The target was a bacterial thioredoxin-dependent peroxiredoxin.

Target sequence: MPLKPGDPAPDFSLPDGNGNPVNLKDFRGKWVVLYFYPRDNTPGCTTEACGFRDAYADYEASDVVVLGVSTDDAKSHTKFTTKYNLPFPLLTDADGAVSTAYESYGLKKFMGKEYMGISRNTFLIDPDGKIAKVYLKVKPDNHAAQILEDLAALRA

Starting nanobody, numbered sequentially rather than by an antibody scheme: QVQLQESGGGLVQPGGSLRLSCAASGSSFIIALAGWYRQDPGKGRELVALINRRGETSYAGSVKGRFTISRDNAKNTVYLEMSSLKPEDTAVYYCNAYALFRSRRVEAFWGQGTQVTVSS

Folding the sequences together gives this model.
């Protein structure tokens, strides 16, 4: 059964670029934008991350946490963060278990090659730890701005 | 603790059929995602087939139309029906499952593998 608004968000503890655990439960009382992306330093993933960076002041002003998740390791995340000056954590889901809990991990096919990969999906999680909105097969352009609009509507 | 046990491997002639089983045992959990992988000597594990919680399936191009993955939730078991087997299907086949526990934690588990040999 797919995750839907009202469902409890699957819990996790994932390392950031410094190896420190980041626990979803620590963000109770805040809205969380949890976005899954295929791979560091690719054009779509860079556009998406930079969109969140460019909107980050608005997210902070609204007391919203942004967390990115991929299977890339801590070194790759640190390099990506530093290169693009990303002000939010990128978390490592090395075996895809958390991504599987969010129905965002599966068979990918590109140019005749088949591999396990993360789907570009985003989950807006409310301060009680419940899914508030699900964004599937996200187009990177304007995604961060769209979430802010949706969040304003949900708070109204 | 979840344990995965494969069975059903063996020696079969080209064009033959085999059914692999992967029985999952342990504390209460749901299989969120399961798959079969295979491994040639000296290479990494190659994905063969996947089945998700809703029963939706995906197949590697090399086996599509010949292999069928299925699941029996009552027995907590995943199957791979292999038909029209070819010598290039010879490999150790591994079951992989992502178990979703009541705590909402997901963990990945692997079986020990079962040998499939396709030879005259």
């Amino acid at each position: 059964m797919p995750l839907k608004p009202g469902d409890p968000a699957p819990d996790f503890s994932l390392p950031d670029g410094n190896g420190n655990p980041v626990n979803l439960k620590d963000f109770r009382g805040k809205w969380v934008v949890l976005y899954f992306y295929p791979r560091d330093n690719t054009p779509g993933c860079t556009t998406e991350a930079c969109g969140f960076r460019d909107a980050y002041a608005d997210y902070e002003a609204s007391d919203v946490v942004v967390l990115g998740v991929s299977t890339d390791d801590a070194k790759s995340h640190t390099k990506f963060t530093t290169k693009y000056n990303l002000p939010f954590p990128l978390l490592t889901d090395a075996d895809g278990a958390v991504s599987t809990a969010y129905e965002s991990y599966g068979l990918k096919k590109f140019m005749g090659k088949e591999y396990m990969g993360i789907s570009r999906n985003t989950f807006l999680i409310d301060p009680d730890g419940k899914i508030a909105k699900v964004y599937l097969k996200v187009k990177p352009d304007n995604h961060a701005a769209q979430i802010l609009e949706d969040l304003a509507a949900l708070r109204a | 603790q979840v344990q995965l046990q494969e069975s059903g491997g063996g020696l079969v002639q080209p064009g033959g059929s085999l059914r692999l089983s992967c029985a999952a045992s342990g504390s209460s959990f749901i299989i969120a995602l399961a798959g079969w992988y295979r491994q040639d000597p000296g290479k990494g594990r190659e994905l063969v087939a996947l089945i998700n919680r809703r029963g939706e399936t995906s197949y590697a191009g090399s086996v599509k139309g010949r292999f069928t993955i299925s699941r029996d939730n009552a027995k907590n078991t995943v199957y791979l029906e292999m038909s029209s087997l070819k010598p290039e299907d010879t490999a150790v086949y591994y079951c992989n499952a992502y178990a979703l526990f009541r705590s909402r934690r997901v963990e990945a588990f692997w079986g020990q593998g079962t040998q499939v040999t396709v030879s005259s």

All structures and changes in binding described here were predicted by computation, and none was observed in an experiment.

## Design 1: A108N

The swap A108N, in the binder's CDR3, left predicted affinity about level with the starting design. Alanine only grazed target D95, and the larger, polar asparagine did no more. The swap was not kept.

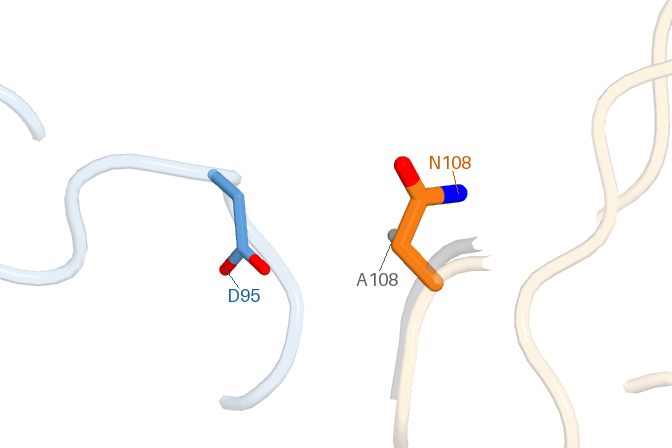
A108N beside target D95, with the old side chain in gray, the new one in orange and the target in blue. Dashes in these pictures mark polar contacts in a single prediction; the text follows the consensus of the predictions, so the two can differ.

## Design 2: S58I

With S58I in CDR2, predicted affinity fell sharply. Serine had rested against target L107, so a hydrophobic replacement might have seemed a natural fit, yet the variant could not be placed reliably on the target. Isoleucine branches at its beta carbon, and bulk so near the backbone may have been hard to accommodate. Serine stayed.

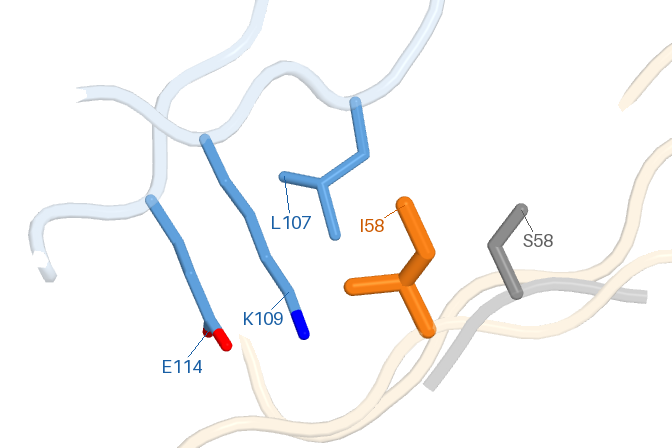
S58I with target L107, K109 and E114.

## Design 3: E107A

E107A in CDR3 scored about the same as the starting design. The glutamate had no lasting partner on the target, and alanine merely brushed target A97. The acidic side chain apparently contributed little, and removing it earned nothing, so the swap was dropped.

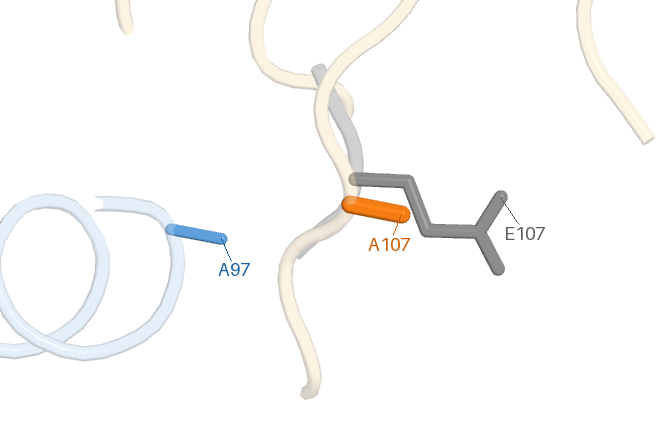
E107A with target A97.

## Design 4: Y98L

The CDR3 swap Y98L was predicted to impair binding severely. Tyrosine had lain against target A97, T100 and Y105 while hydrogen bonding to the backbone of target D95. With leucine, no dependable binding arrangement emerged. Hydrophobicity alone seemed insufficient, although this swap could not separate the loss of the ring from that of its hydroxyl. Tyrosine was retained.

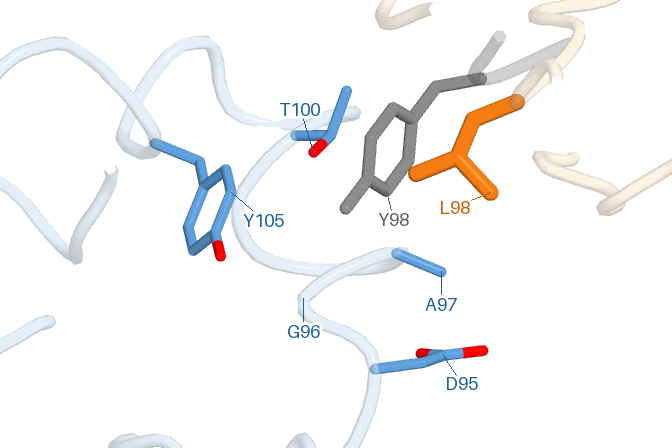
Y98L among target D95, G96, A97, T100 and Y105.

## Design 5: S58T

S58T scored below the starting design and was set aside. Threonine leaned on target L107 just as serine had, so the contacts did not explain the decline. Threonine does share isoleucine's beta branch, however, which suggested that this shape suited the position poorly even with a hydroxyl present.

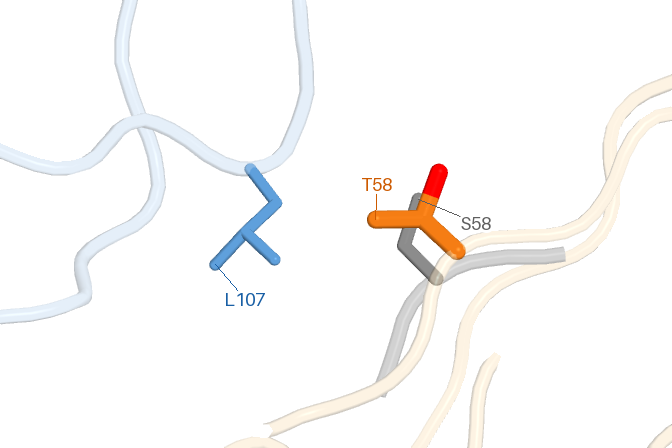
S58T with target L107.

## Design 6: R54Y

The modelled interface improved with R54Y in CDR2. Arginine had formed a salt bridge with target E103. Tyrosine held that residue through a hydrogen bond instead, lay against target M1 and P2, and hydrogen bonded to the M1 backbone. A broad ring with a polar tip could serve both the acidic side chain and the target's N-terminus, which probably outweighed the lost charge pair. This became the best design so far.

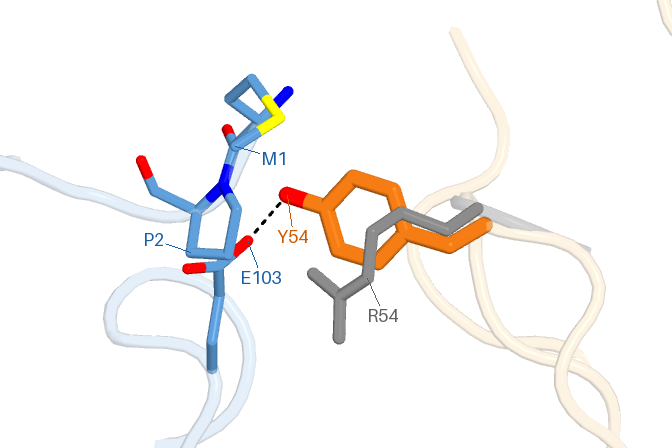
R54Y with target M1, P2 and E103.

## Design 7: L33Q and Y54V

Predicted affinity fell when L33Q in CDR1 and Y54V in CDR2 were made together. Glutamine preserved leucine's contact with target T100 and added hydrogen bonds to it and to the backbone of target Y105, while binder A108 settled against target D95. The short valine, however, gave up tyrosine's hold on target M1, P2 and E103. That loss plausibly exceeded the gains, but neither swap was tested alone. Both were discarded.

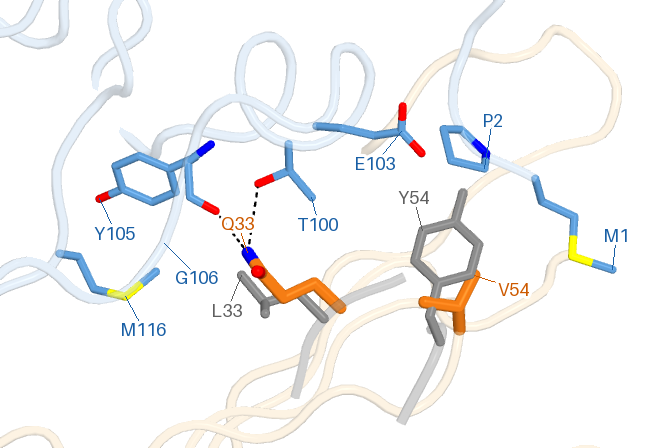
L33Q and Y54V with target M1, P2, T100, E103, Y105, G106 and M116.

## Design 8: Y98K

Y98K scored far below the best design so far and was rejected. A flexible, charged chain replaced the ring that had covered target A97, T100 and Y105, and the binder's position became uncertain. As with leucine, the missing flat surface was a likely cause.

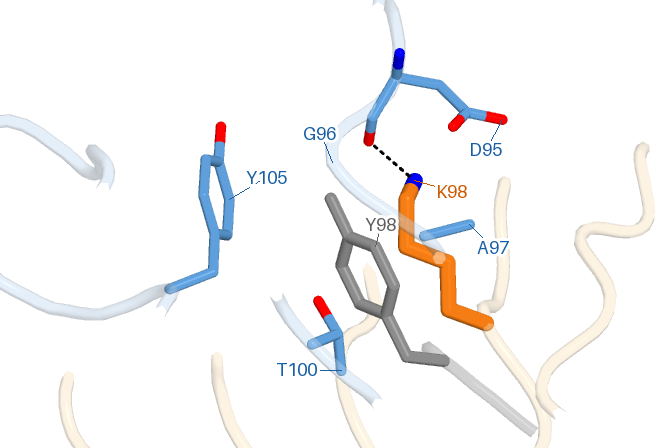
Y98K among target D95, G96, A97, T100 and Y105.

## Design 9: S58E and L100M

Together, S58E in CDR2 and L100M in CDR3 were predicted to improve binding. Glutamate sat against target L107, as serine had, and methionine made glancing contact with target A101, where leucine had no regular partner. Glutamate has no beta branch, consistent with the earlier reading of binder position 58. Still, these modest contact changes did not explain the gain or show which swap supplied it. Both joined Y54 in the best design so far.

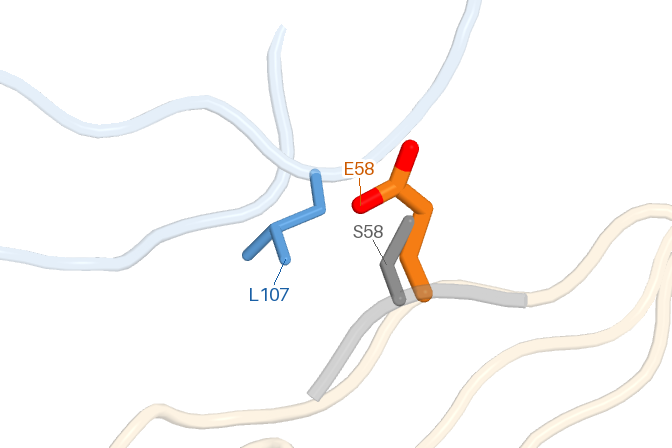
S58E with target L107.

## Design 10: Y98K

When Y98K was made in this updated binder, the modelled interface deteriorated greatly. This time lysine could be placed: it kept the hydrogen bond to the target's D95 backbone and the contacts with target T100 and Y105, but met G96 in place of A97. Binder A108 also came against target D95. Reaching much the same neighbours apparently could not substitute for an aromatic ring, and tyrosine stayed.

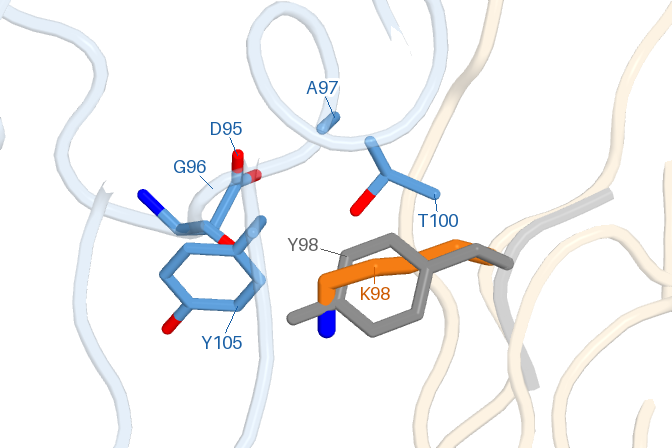
Y98K with target D95, G96, A97, T100 and Y105.

## Design 11: Y98K and R105Y

Pairing Y98K with R105Y, also in CDR3, made predicted affinity fall steeply. Binder R105 had only skimmed target D11, and the variant gave no trustworthy complex from which to read new contacts. Since Y98K alone had been so damaging, it probably sufficed to explain the result. R105Y did not rescue it, and neither swap was kept.

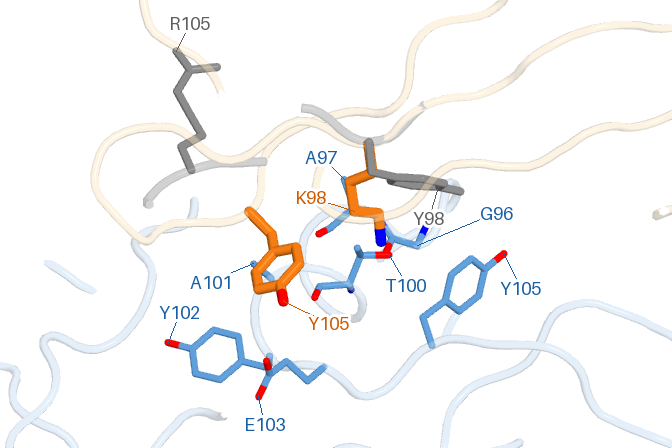
Y98K and R105Y laid onto the earlier design's pose, with target G96, A97, T100, A101, Y102, E103 and Y105.

## Design 12: A108S

A108S made no appreciable difference to predicted binding. Like alanine and asparagine before it, serine stayed at the fringe of target D95. The position seemed to tolerate modest, neutral side chains without rewarding them, and alanine remained.

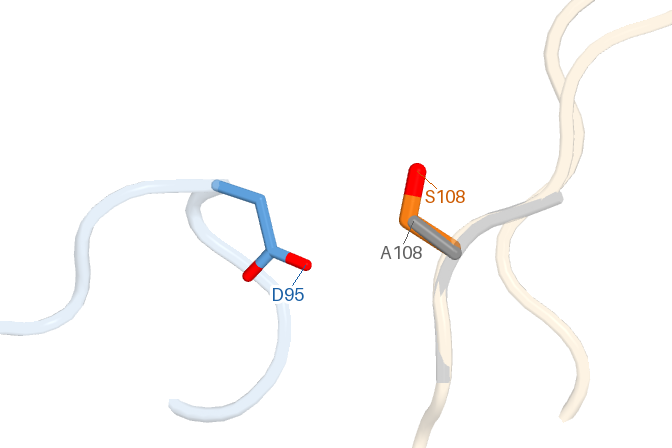
A108S with target D95.

## Design 13: Y59S

The CDR2 swap Y59S scored on a par with the best design so far. Tyrosine had made faint contact with target L107, K109 and E114, and serine still brushed L107 and E114. Elsewhere, binder R104 gained a salt bridge with target D7, with no net benefit. Unlike binder Y98, this peripheral tyrosine appeared dispensable, though the swap was not carried forward.

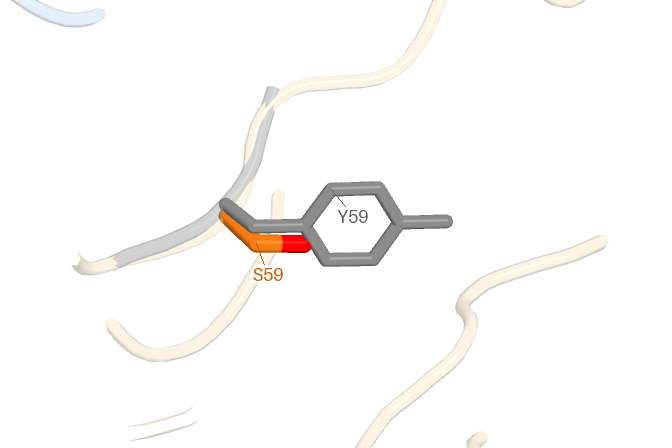
Y59S, with no target residue near enough to be drawn.

## Design 14: F101G

Predicted affinity rose with F101G in CDR3. Neither phenylalanine nor glycine engaged the target consistently, and the changes appeared further along the loop. Binder S103 gained a backbone-to-backbone hydrogen bond with target D11, and binder R105 drew in against that same aspartate. Glycine permits backbone angles that other residues disfavor, so added freedom, or simply less bulk, may have let the loop settle onto the target. G101 was kept in the new best design so far.

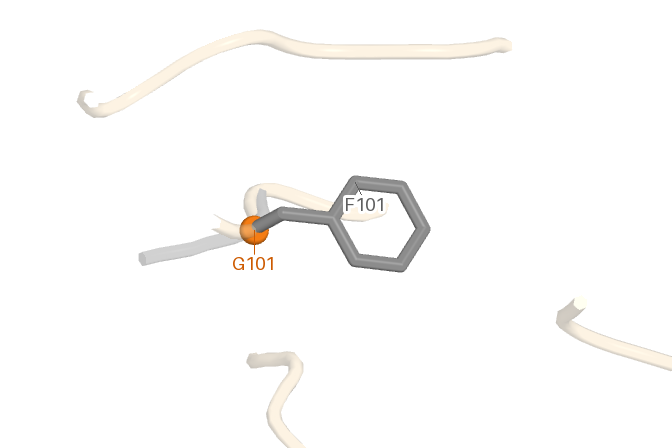
F101G, with no target residue close enough to appear.

## Design 15: R105F and V106I

The modelled interface deteriorated markedly with the CDR3 pair R105F and V106I. Phenylalanine maintained arginine's contact with target D11 and F12 but could not form its salt bridge to D11. Isoleucine covered target A97, T100 and A101, as valine had. Binder S103 also lost its backbone hydrogen bond to target D11, and binder R104 left target P10. Losing the charge pair may have loosened the loop, although crowding by isoleucine could not be excluded. Both swaps were dropped.

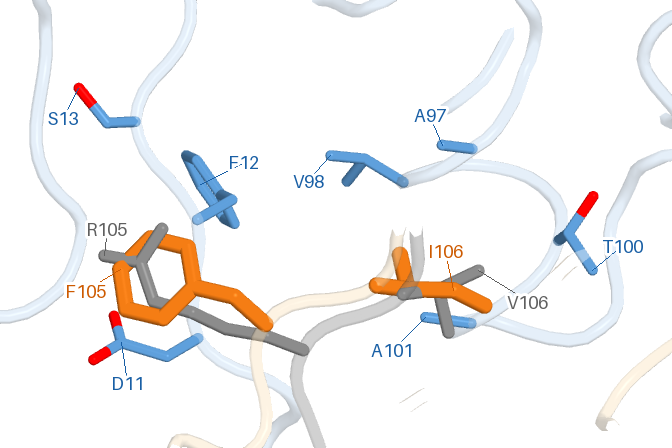
R105F and V106I with target D11, F12, S13, A97, V98, T100 and A101.

## Design 16: Y98F

Predicted affinity held roughly steady with Y98F. Phenylalanine lost the hydrogen bond to the target's D95 backbone but still lay against target A97, T100 and Y105. Set beside the leucine and lysine variants, this pointed to the ring as the important feature and the hydroxyl as optional. With no gain, tyrosine stayed.

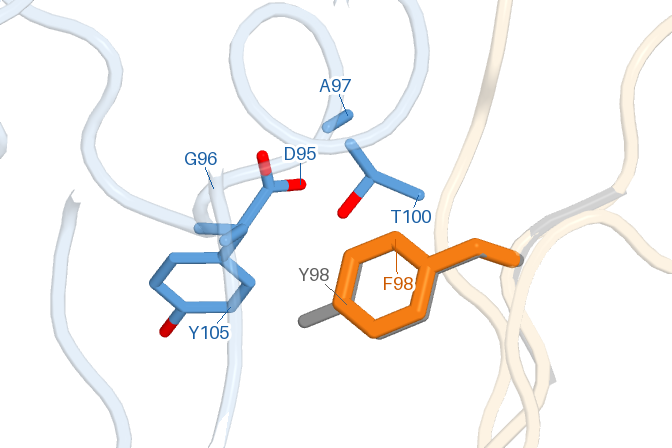
Y98F among target D95, G96, A97, T100 and Y105.

## Design 17: A108E

A108E was predicted to impair binding heavily. Where alanine had lightly touched target D95, glutamate brought a negative charge close to another. The binder shifted, and its R105 lost contact with target F12. Because neutral asparagine and serine had been tolerated, repulsion was the likeliest cause, perhaps compounded by glutamate's length. The swap was rejected.

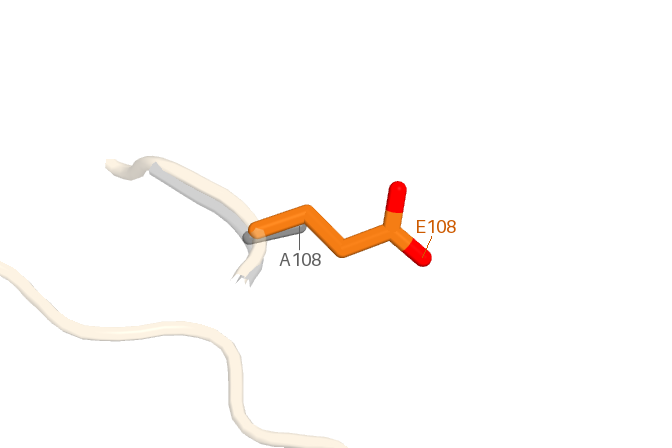
A108E with the old binder laid onto the new pose and no target residue near enough to be drawn.

## The final design and what the target favored

Design 14 was the best overall, carrying R54Y, S58E, L100M and F101G. It scored far above the starting nanobody, and its interface was predicted with confidence.

Final sequence: QVQLQESGGGLVQPGGSLRLSCAASGSSFIIALAGWYRQDPGKGRELVALINRYGETEYAGSVKGRFTISRDNAKNTVYLEMSSLKPEDTAVYYCNAYAMGRSRRVEAFWGQGTQVTVSS

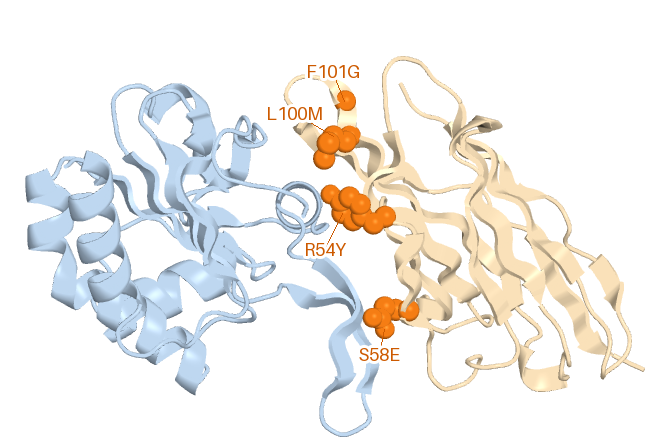
The whole final complex, with the target in pale blue, the binder in pale orange and the side chains that differ from the start as orange spheres.

The predictions favored an aromatic ring, tyrosine or phenylalanine, at binder position 98, lying against target A97, T100 and Y105. The binder's hydrophobic L33 and V106 met the same helical patch. Tyrosine was preferred to arginine at binder position 54, where it finally contacted target P2 and hydrogen bonded to E103. Along the target's strands, binder L47 and L50 covered target L107 and M116, and the backbone of binder G61 bonded to target E114, though these positions were never varied. Binder position 58, beside target L107, accepted serine or, in company with M100, glutamate.

In CDR3, the predictions favored glycine at 101, with the S103 backbone and a positively charged R105 holding target D11. They argued against leucine or lysine at binder position 98, beta-branched residues at 58, a negative charge at 108 next to target D95, and the paired swaps L33Q with Y54V and R105F with V106I.